Sequence changes in a minibinder against a bacterial antibiotic biosynthesis monooxygenase

The target is an antibiotic biosynthesis monooxygenase from bacteria.

Target sequence: MMIRIAEIEIEPNYLDDYIAILKEEAEASVRLEPGVISIYPMFHKENSNQVRILEIYADEEAYKTHLQTPHFKHYKTETENMVKSLRLIDMSAVDEQTMPQIFKKLGK

Starting binder sequence: NNMTKKEKLIQLIQNVIDKGGSKDTHAESLIEAVSNGAPKEEVEMHADYFTAGKKQYPEAIKELRDYIKEVLAEQ

Folding the sequences together gives this model.
Amino acid sequence: MMIRIAEIEIEPNYLDDYIAILKEEAEASVRLEPGVISIYPMFHKENSNQVRILEIYADEEAYKTHLQTPHFKHYKTETENMVKSLRLIDMSAVDEQTMPQIFKKLGK
Amino acid sequence: NNMTKKEKLIQLIQNVIDKGGSKDTHAESLIEAVSNGAPKEEVEMHADYFTAGKKQYPEAIKELRDYIKEVLAEQ
């Protein structure tokens, strides 16, 4: 399992457009790609131009496939001038067995 | 022949930045991705972000892109 935090800063005046495009990308990725376990976007409450995404892929091959999909390429092309910075921070799960239990609570 | 691939990449990135005259955090992400051996698709993504705002420097961008292709082909 591949776990990543994306740290994204959005150029001024682009936030609403960026969020709309990101919502479409996240929805399509989770629906269409079995190897995309999570694309869960968030933004900082006090500075909404600071976006964070919890990304979880089944493996590195799922990640490589995701980057080649039409919905990801559409996202990248449409947001290229909106994204001021992007950092990808590799993470390890503290306990992979707890993760499914956590997400089940969202379904209730 | 005394420059590592990473050092040459950083030099080419710096050349693009110097022509633009401003700090660019996409440069840091591209350097990190190459240095960590990230997949070709991720390196290309960061290169796309880095070059999107610098279309006025096509020779420097071409030199950088050609070298990235050379590095990725050797892996």
């Amino acid at each position: 399992m591949m776990i990543r935090i994306a740290e994204i800063e959005i150029e001024p005046n682009y936030l609403d457009d960026y969020i709309a495009i990101l919502k479409e990308e996240a929805e399509a990725s989770v629906r269409l790609e079995p190897g995309v376990i999570s694309i869960y976007p968030m933004f900082h409450k006090e500075n909404s131009n600071q976006v964070r995404i919890l990304e979880i892929y089944a493996d590195e091959e799922a990640y490589k496939t995701h980057l080649q999909t039409p919905h990801f390429k559409h996202y990248k092309t449409e947001t290229e001038n909106m994204v001021k910075s992007l950092r990808l921070i590799d993470m390890s799960a503290v306990d992979e067995q707890t993760m499914p239990q956590i997400f089940k609570k969202l379904g209730k | 022949n005394n420059m590592t691939k990473k050092e040459k990449l950083i030099q080419l990135i710096q050349n693009v930045i110097d022509k633009g005259g401003s700090k660019d955090t996409h440069a840091e992400s591209l350097i990190e991705a190459v240095s960590n051996g990230a997949p070709k698709e991720e390196v290309e993504m960061h290169a796309d972000y880095f070059t999107a705002g610098k279309k006025q420097y096509p020779e420097a961008i071409k030199e950088l892109r050609d070298y990235i292709k050379e590095v990725l082909a050797e892996q």

Every structure here is predicted, and every effect comes from comparing computed interfaces rather than from measurement.

1. The binder change H26F, in helix 1, is predicted to be neutral relative to the starting design, which serves as the baseline. The starting binder cannot be placed reliably on the target, so H26 has no contacts to compare. In the mutant, F26 lies against target V83, K84 and S85, but this packing brings no net advantage, and H26 is kept.

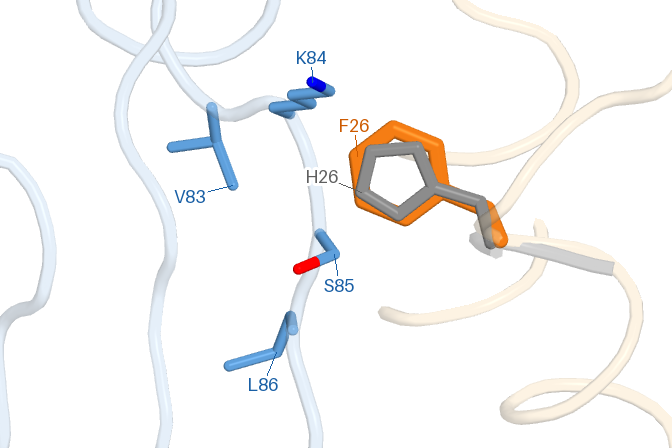
Binder change H26F beside target V83, K84, S85 and L86, with the old side chain in gray, the new one in orange and target residues in blue. Dashes in these pictures mark polar contacts in a single prediction; only those that persist from model to model count as bonds in the text.

2. H46Y, in binder helix 2, is predicted to be deleterious. Tyrosine replaces the imidazole with a larger aromatic ring. Neither the mutant nor the baseline settles into a dependable binding mode, so the loss cannot be traced to a contact.

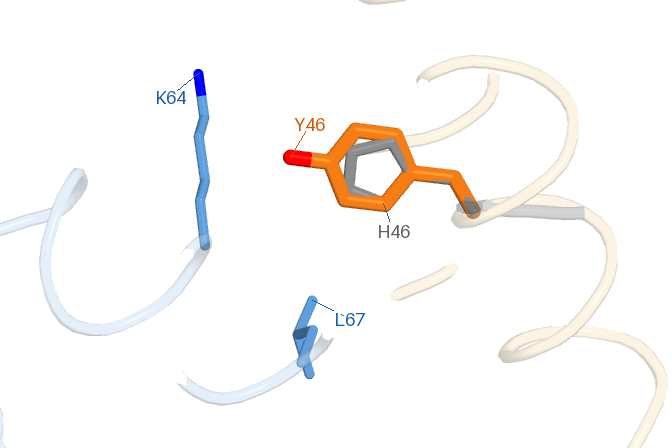
H46Y near target K64 and L67, with the old binder superposed on the new pose.

3. Together, D48G and Y49I in binder helix 2 are predicted to be deleterious. The mutant gives up a carboxylate and an aromatic ring, and its position on the target remains uncertain. Glycine tends to destabilize helices, which may contribute, but the effects of the two changes cannot be separated.

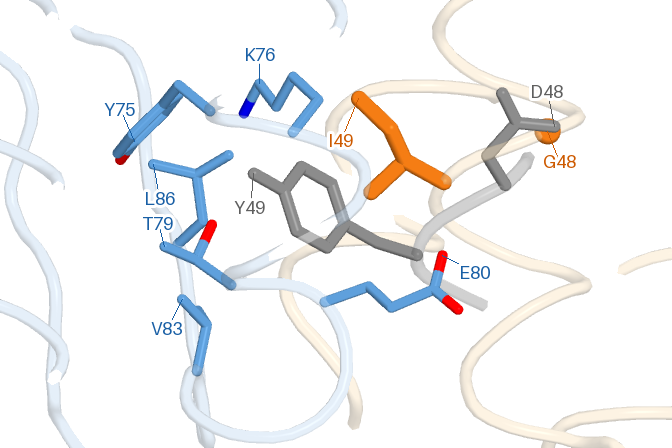
D48G and Y49I with target K76, E80, V83 and L86.

4. The mutant carrying Q56K and V71I, both in binder helix 2, is predicted to be deleterious. One change adds a positive charge, and the other enlarges a branched hydrophobic side chain. There are no trustworthy contacts, before or after, to explain the result.

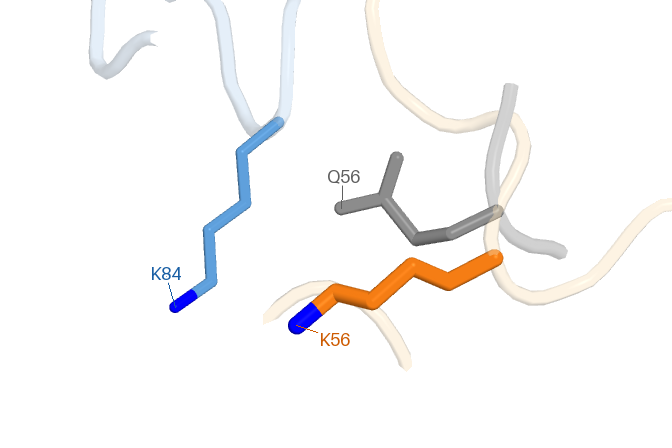
Q56K near target K84, with the old binder superposed on the new pose.

5. Lengthening an acidic binder side chain with D48E is predicted to be deleterious. The charge is preserved and moves one methylene farther from helix 2. With both complexes poorly defined, the reason this conservative change fares worse is unclear.

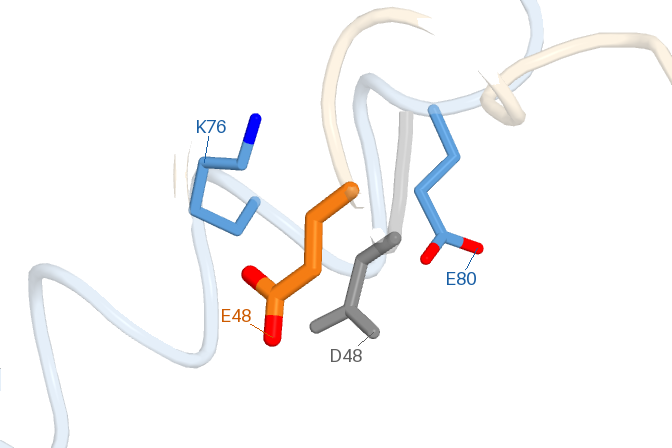
D48E with target K76 and E80.

6. H46W is predicted to be deleterious. Like tyrosine, tryptophan puts a larger, more hydrophobic ring at binder position 46 and leaves the binding mode unresolved. The two results suggest that the site is unsuited to such rings, although no specific clash can be identified.

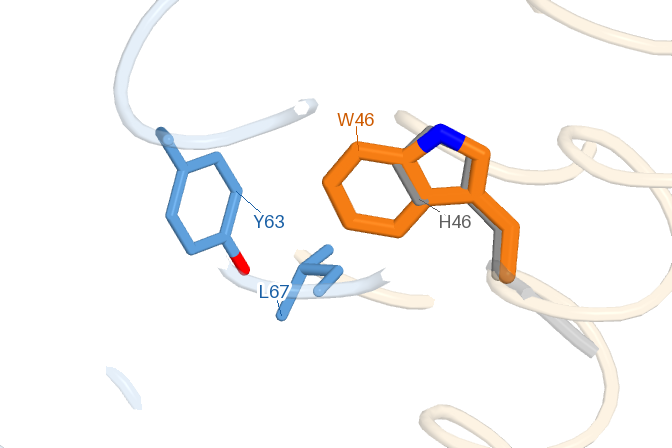
H46W near target Y63 and L67, with the old binder superposed on the new pose.

7. The neighboring changes E41D and E42K, early in binder helix 2, are predicted to be deleterious as a pair. The first shortens an acidic side chain and the second reverses a charge. The reversal is chemically more drastic, but neither change is isolated here, and neither has reliable contacts to inspect.

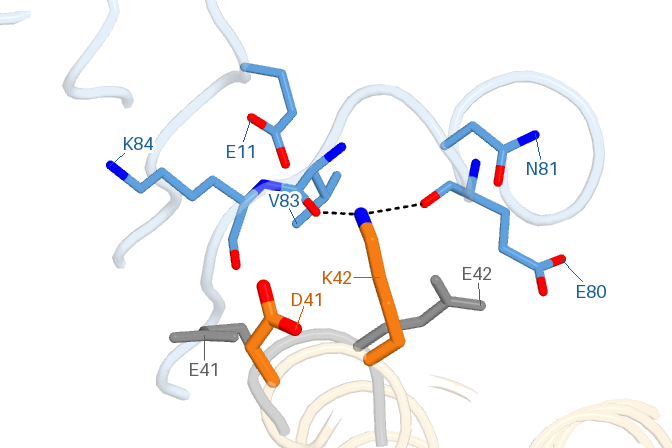
E41D and E42K with target E11, E80, N81, V83 and K84, the old binder overlaid on the new pose.

8. Combining E42M with Y49W is predicted to be deleterious. Binder helix 2 loses a negative charge and gains a bulkier ring. This more hydrophobic surface still finds no well-defined place on the target, and the cause of the loss remains open.

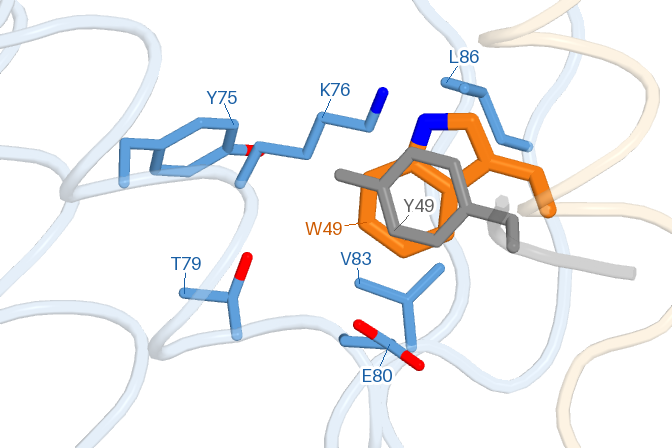
Y49W with target Y75, K76, T79, E80, V83 and L86.

9. M45W, in binder helix 2, is predicted to be deleterious. A flexible side chain that can adapt to its neighbors gives way to a rigid indole. Poorer fit is one possibility, but the docking of both designs is too uncertain to show it.

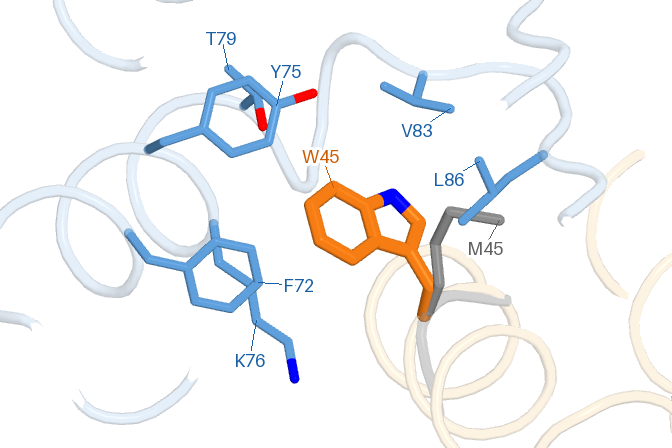
M45W near target F72, Y75, K76 and L86, with the old binder overlaid on the new pose.

10. The pair M45Q and Y49L is predicted to be deleterious. Binder position 45 becomes polar, while position 49 loses its ring and hydroxyl. No dependable contacts are available to account for the outcome, and the starting design remains the baseline.

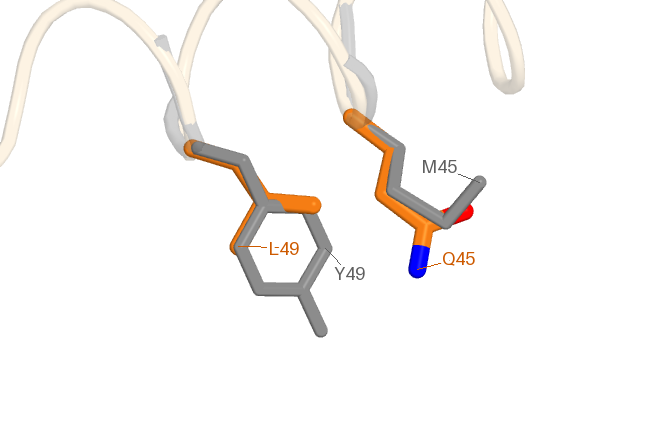
M45Q and Y49L, with the old binder overlaid on the new pose and no target residue near enough to draw.

11. T25A, in binder helix 1, is predicted to be beneficial. The binder now adopts a well-defined position, in which A25 just grazes target K84 and S85. So light a contact is unlikely to supply the gain by itself. More plausibly, removing the branched threonine lets the helix approach this target strand, and alanine's preference for helices may also help. This mutant becomes the baseline.

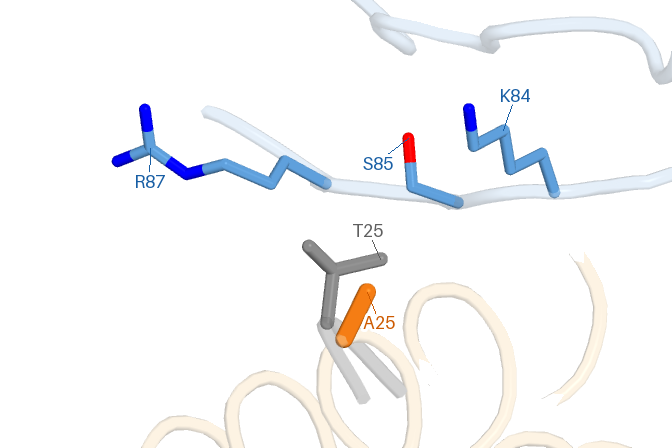
T25A with target K84, S85 and R87.

12. Extending a side chain of binder helix 2 with A52M is predicted to be beneficial. Both alanine and methionine rest against target E80, and the longer methionine may cover that helical surface more fully. Elsewhere, packing is lost between binder P39 and target E60, binder E42 and target Y63, and binder M45 and target F72, so the contacts explain the gain only in part. A52M joins T25A in the baseline.

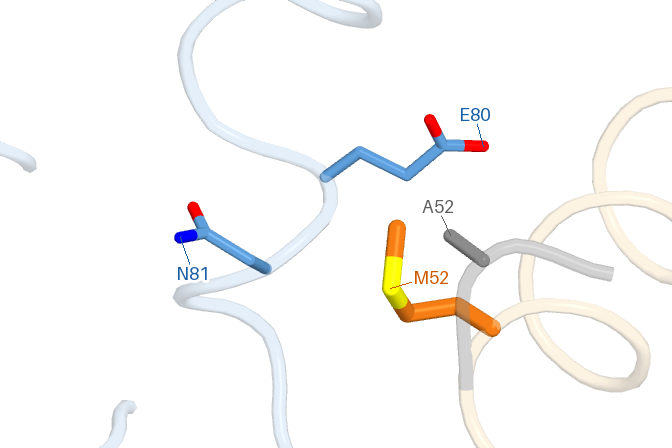
A52M with target E80 and N81.

13. S29W, in binder helix 1, is predicted to be strongly deleterious. In the baseline, S29 forms a hydrogen bond to the backbone of target L86, whereas the mutant has no reliable placement at all. A small hydroxyl suits a close approach to a strand, and the indole probably both forfeits that bond and crowds the interface.

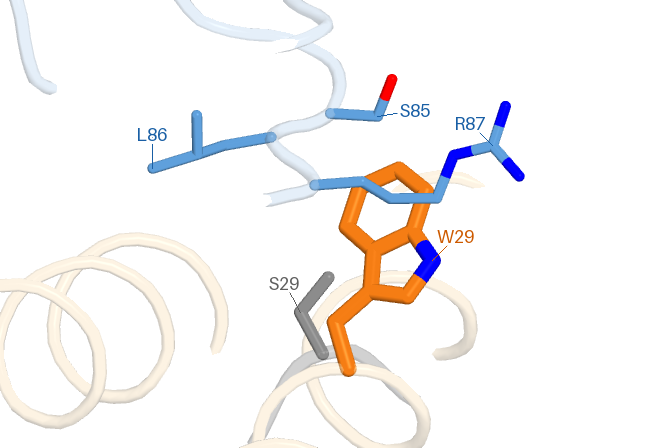
S29W with target S85, L86 and R87, the mutant overlaid on the baseline pose.

14. The charge reversal E42K, on its own, is predicted to be strongly deleterious. Binder E42 forms a salt bridge with target R4, hydrogen bonds to target Y63 and packs against target L88. With lysine, the binding mode is no longer defined. The likely cause is the loss of a carboxylate that serves both polar partners, compounded by a positive charge facing the arginine.

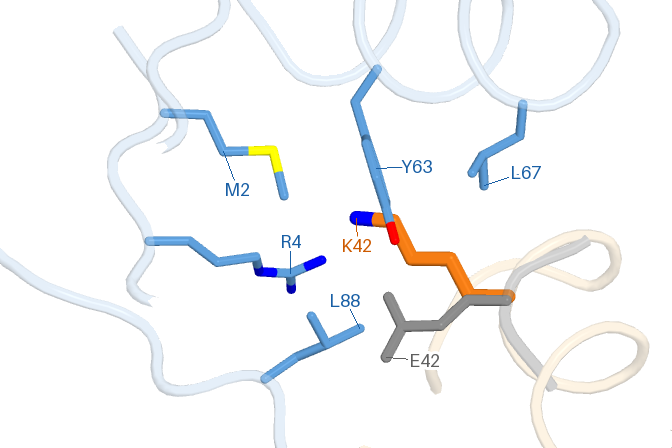
E42K with target R4, Y63, L67 and L88, the mutant overlaid on the baseline pose.

15. Removing a binder methyl group with A25G is predicted to be deleterious. A25 lightly touches target K84 and S85, while G25 makes no persistent contact and may loosen helix 1. Alanine outperforms both threonine and glycine, which suggests that this position needs a small side chain that also supports a helix.

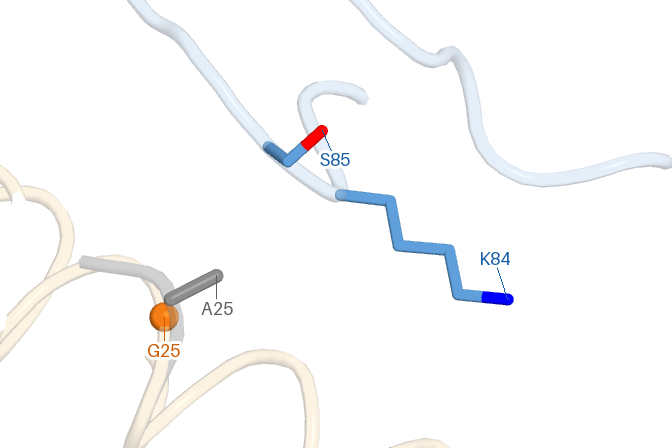
A25G with target K84 and S85.

16. K6E in binder helix 1, combined with H46F in helix 2, is predicted to be strongly deleterious. In the baseline, K6 has no lasting contact with the target and H46 packs against target L86. The mutant cannot be positioned with confidence. The earlier tyrosine and tryptophan results cast suspicion on F46, although an effect of the charge reversal cannot be excluded.

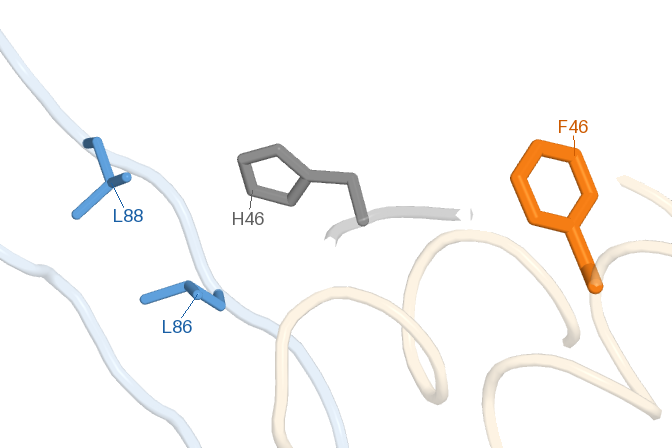
H46F with target L86 and L88, the mutant overlaid on the baseline pose.

17. G21E in binder helix 1, combined with H46Q in helix 2, is predicted to be strongly beneficial. Where G21 makes no stable contact, E21 forms a salt bridge with target K84. Q46 only brushes target L86 and L88, in place of histidine's packing on L86. Binder D18, A25 and E41 gain packing against target K84, S85 and K64, respectively, while binder M45 loses its packing on target L86. The new charge pair and a small resettling of the helices could both contribute, so the credit belongs to the pair. Both changes enter the baseline.

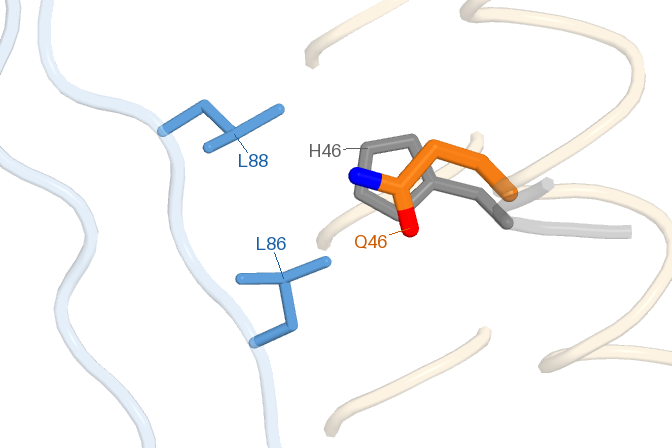
H46Q with target L86 and L88.

18. E42W is predicted to be strongly deleterious. Binder W42 still packs against target L88, but it lacks glutamate's salt bridge to target R4 and its hydrogen bond and packing with target Y63. Binder A25 also loses its packing on target S85. Taken with E42K, this implies that the site depends on the carboxylate, for which hydrophobic bulk is a poor substitute.

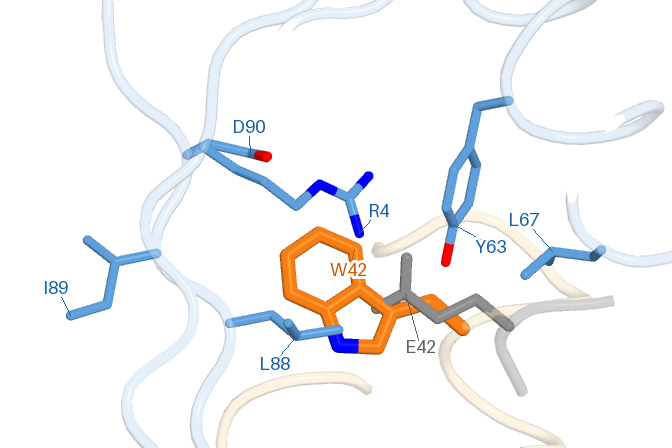
E42W with target R4, Y63, L67 and L88.

19. The binder change Q46V is predicted to be strongly deleterious. Glutamine's light contact with target L86 and L88 disappears. On the other helix, binder D18 loses its salt bridge and packing with target K84, along with its unfavorable proximity to target E11. The short, branched valine may therefore alter how the two helices sit on the target. Since the mutants with tyrosine, tryptophan or phenylalanine here also fare worse, position 46 appears to prefer a polar side chain of moderate size. Q46 is kept.

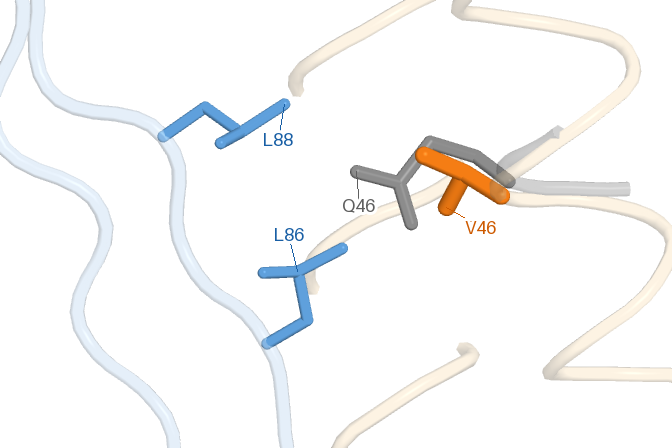
Q46V with target L86 and L88.

The best design overall is mutant 17, which carries G21E, T25A, H46Q and A52M. Together these changes are predicted to be strongly beneficial relative to the start, and the interface is modelled with confidence.

Final binder sequence: NNMTKKEKLIQLIQNVIDKGESKDAHAESLIEAVSNGAPKEEVEMQADYFTMGKKQYPEAIKELRDYIKEVLAEQ

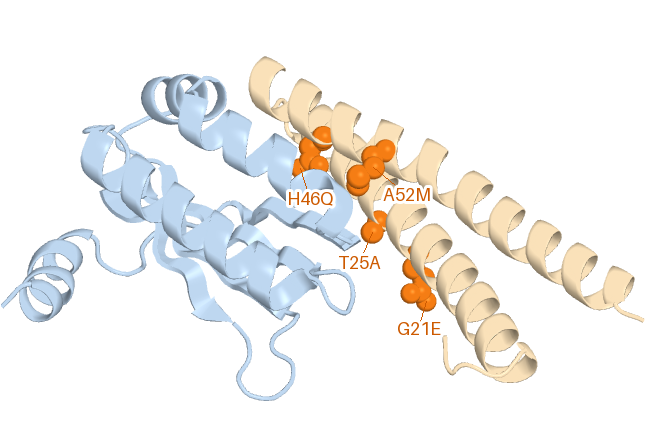
The whole final complex, with the target in pale blue, the binder in pale orange and the side chains of G21E, T25A, H46Q and A52M as orange spheres.

On binder helix 1, the predictions favor small residues facing the target strand, flanked by charged ones. Binder S22 and S29 hydrogen bond to the backbone of target K84 and L86, respectively, and binder A25 fits against target S85. Binder H26 bonds to the backbone of target V83 and K84, although phenylalanine is neutral there in the starting design. Around this center, binder D18 and E21 pair with target K84, binder K19 with target E11, and binder E32 with target R87.

On binder helix 2, the clearest predicted preferences are glutamate at position 42, to engage target R4 and Y63, and glutamine at position 46. Nearby, binder E41 and the loop residue P39 rest on the target helix around K64. Larger side chains supply further packing: binder M45 on target F72 and K76, binder Y49 on target K76, E80, V83 and L86, and binder M52 on target E80 and N81. Binder D48 adds a salt bridge to target K76. Many of these roles rest on the modelled contacts rather than on an isolated change.

The predictions disfavor a positive charge or a bulky ring at binder position 42, tryptophan at 29 or 45, threonine or glycine at 25, and valine or large aromatic residues at 46. What they favor for this target is a close fit along its strand, complementary charges around that strand, and hydrophobic packing at selected positions against its helices.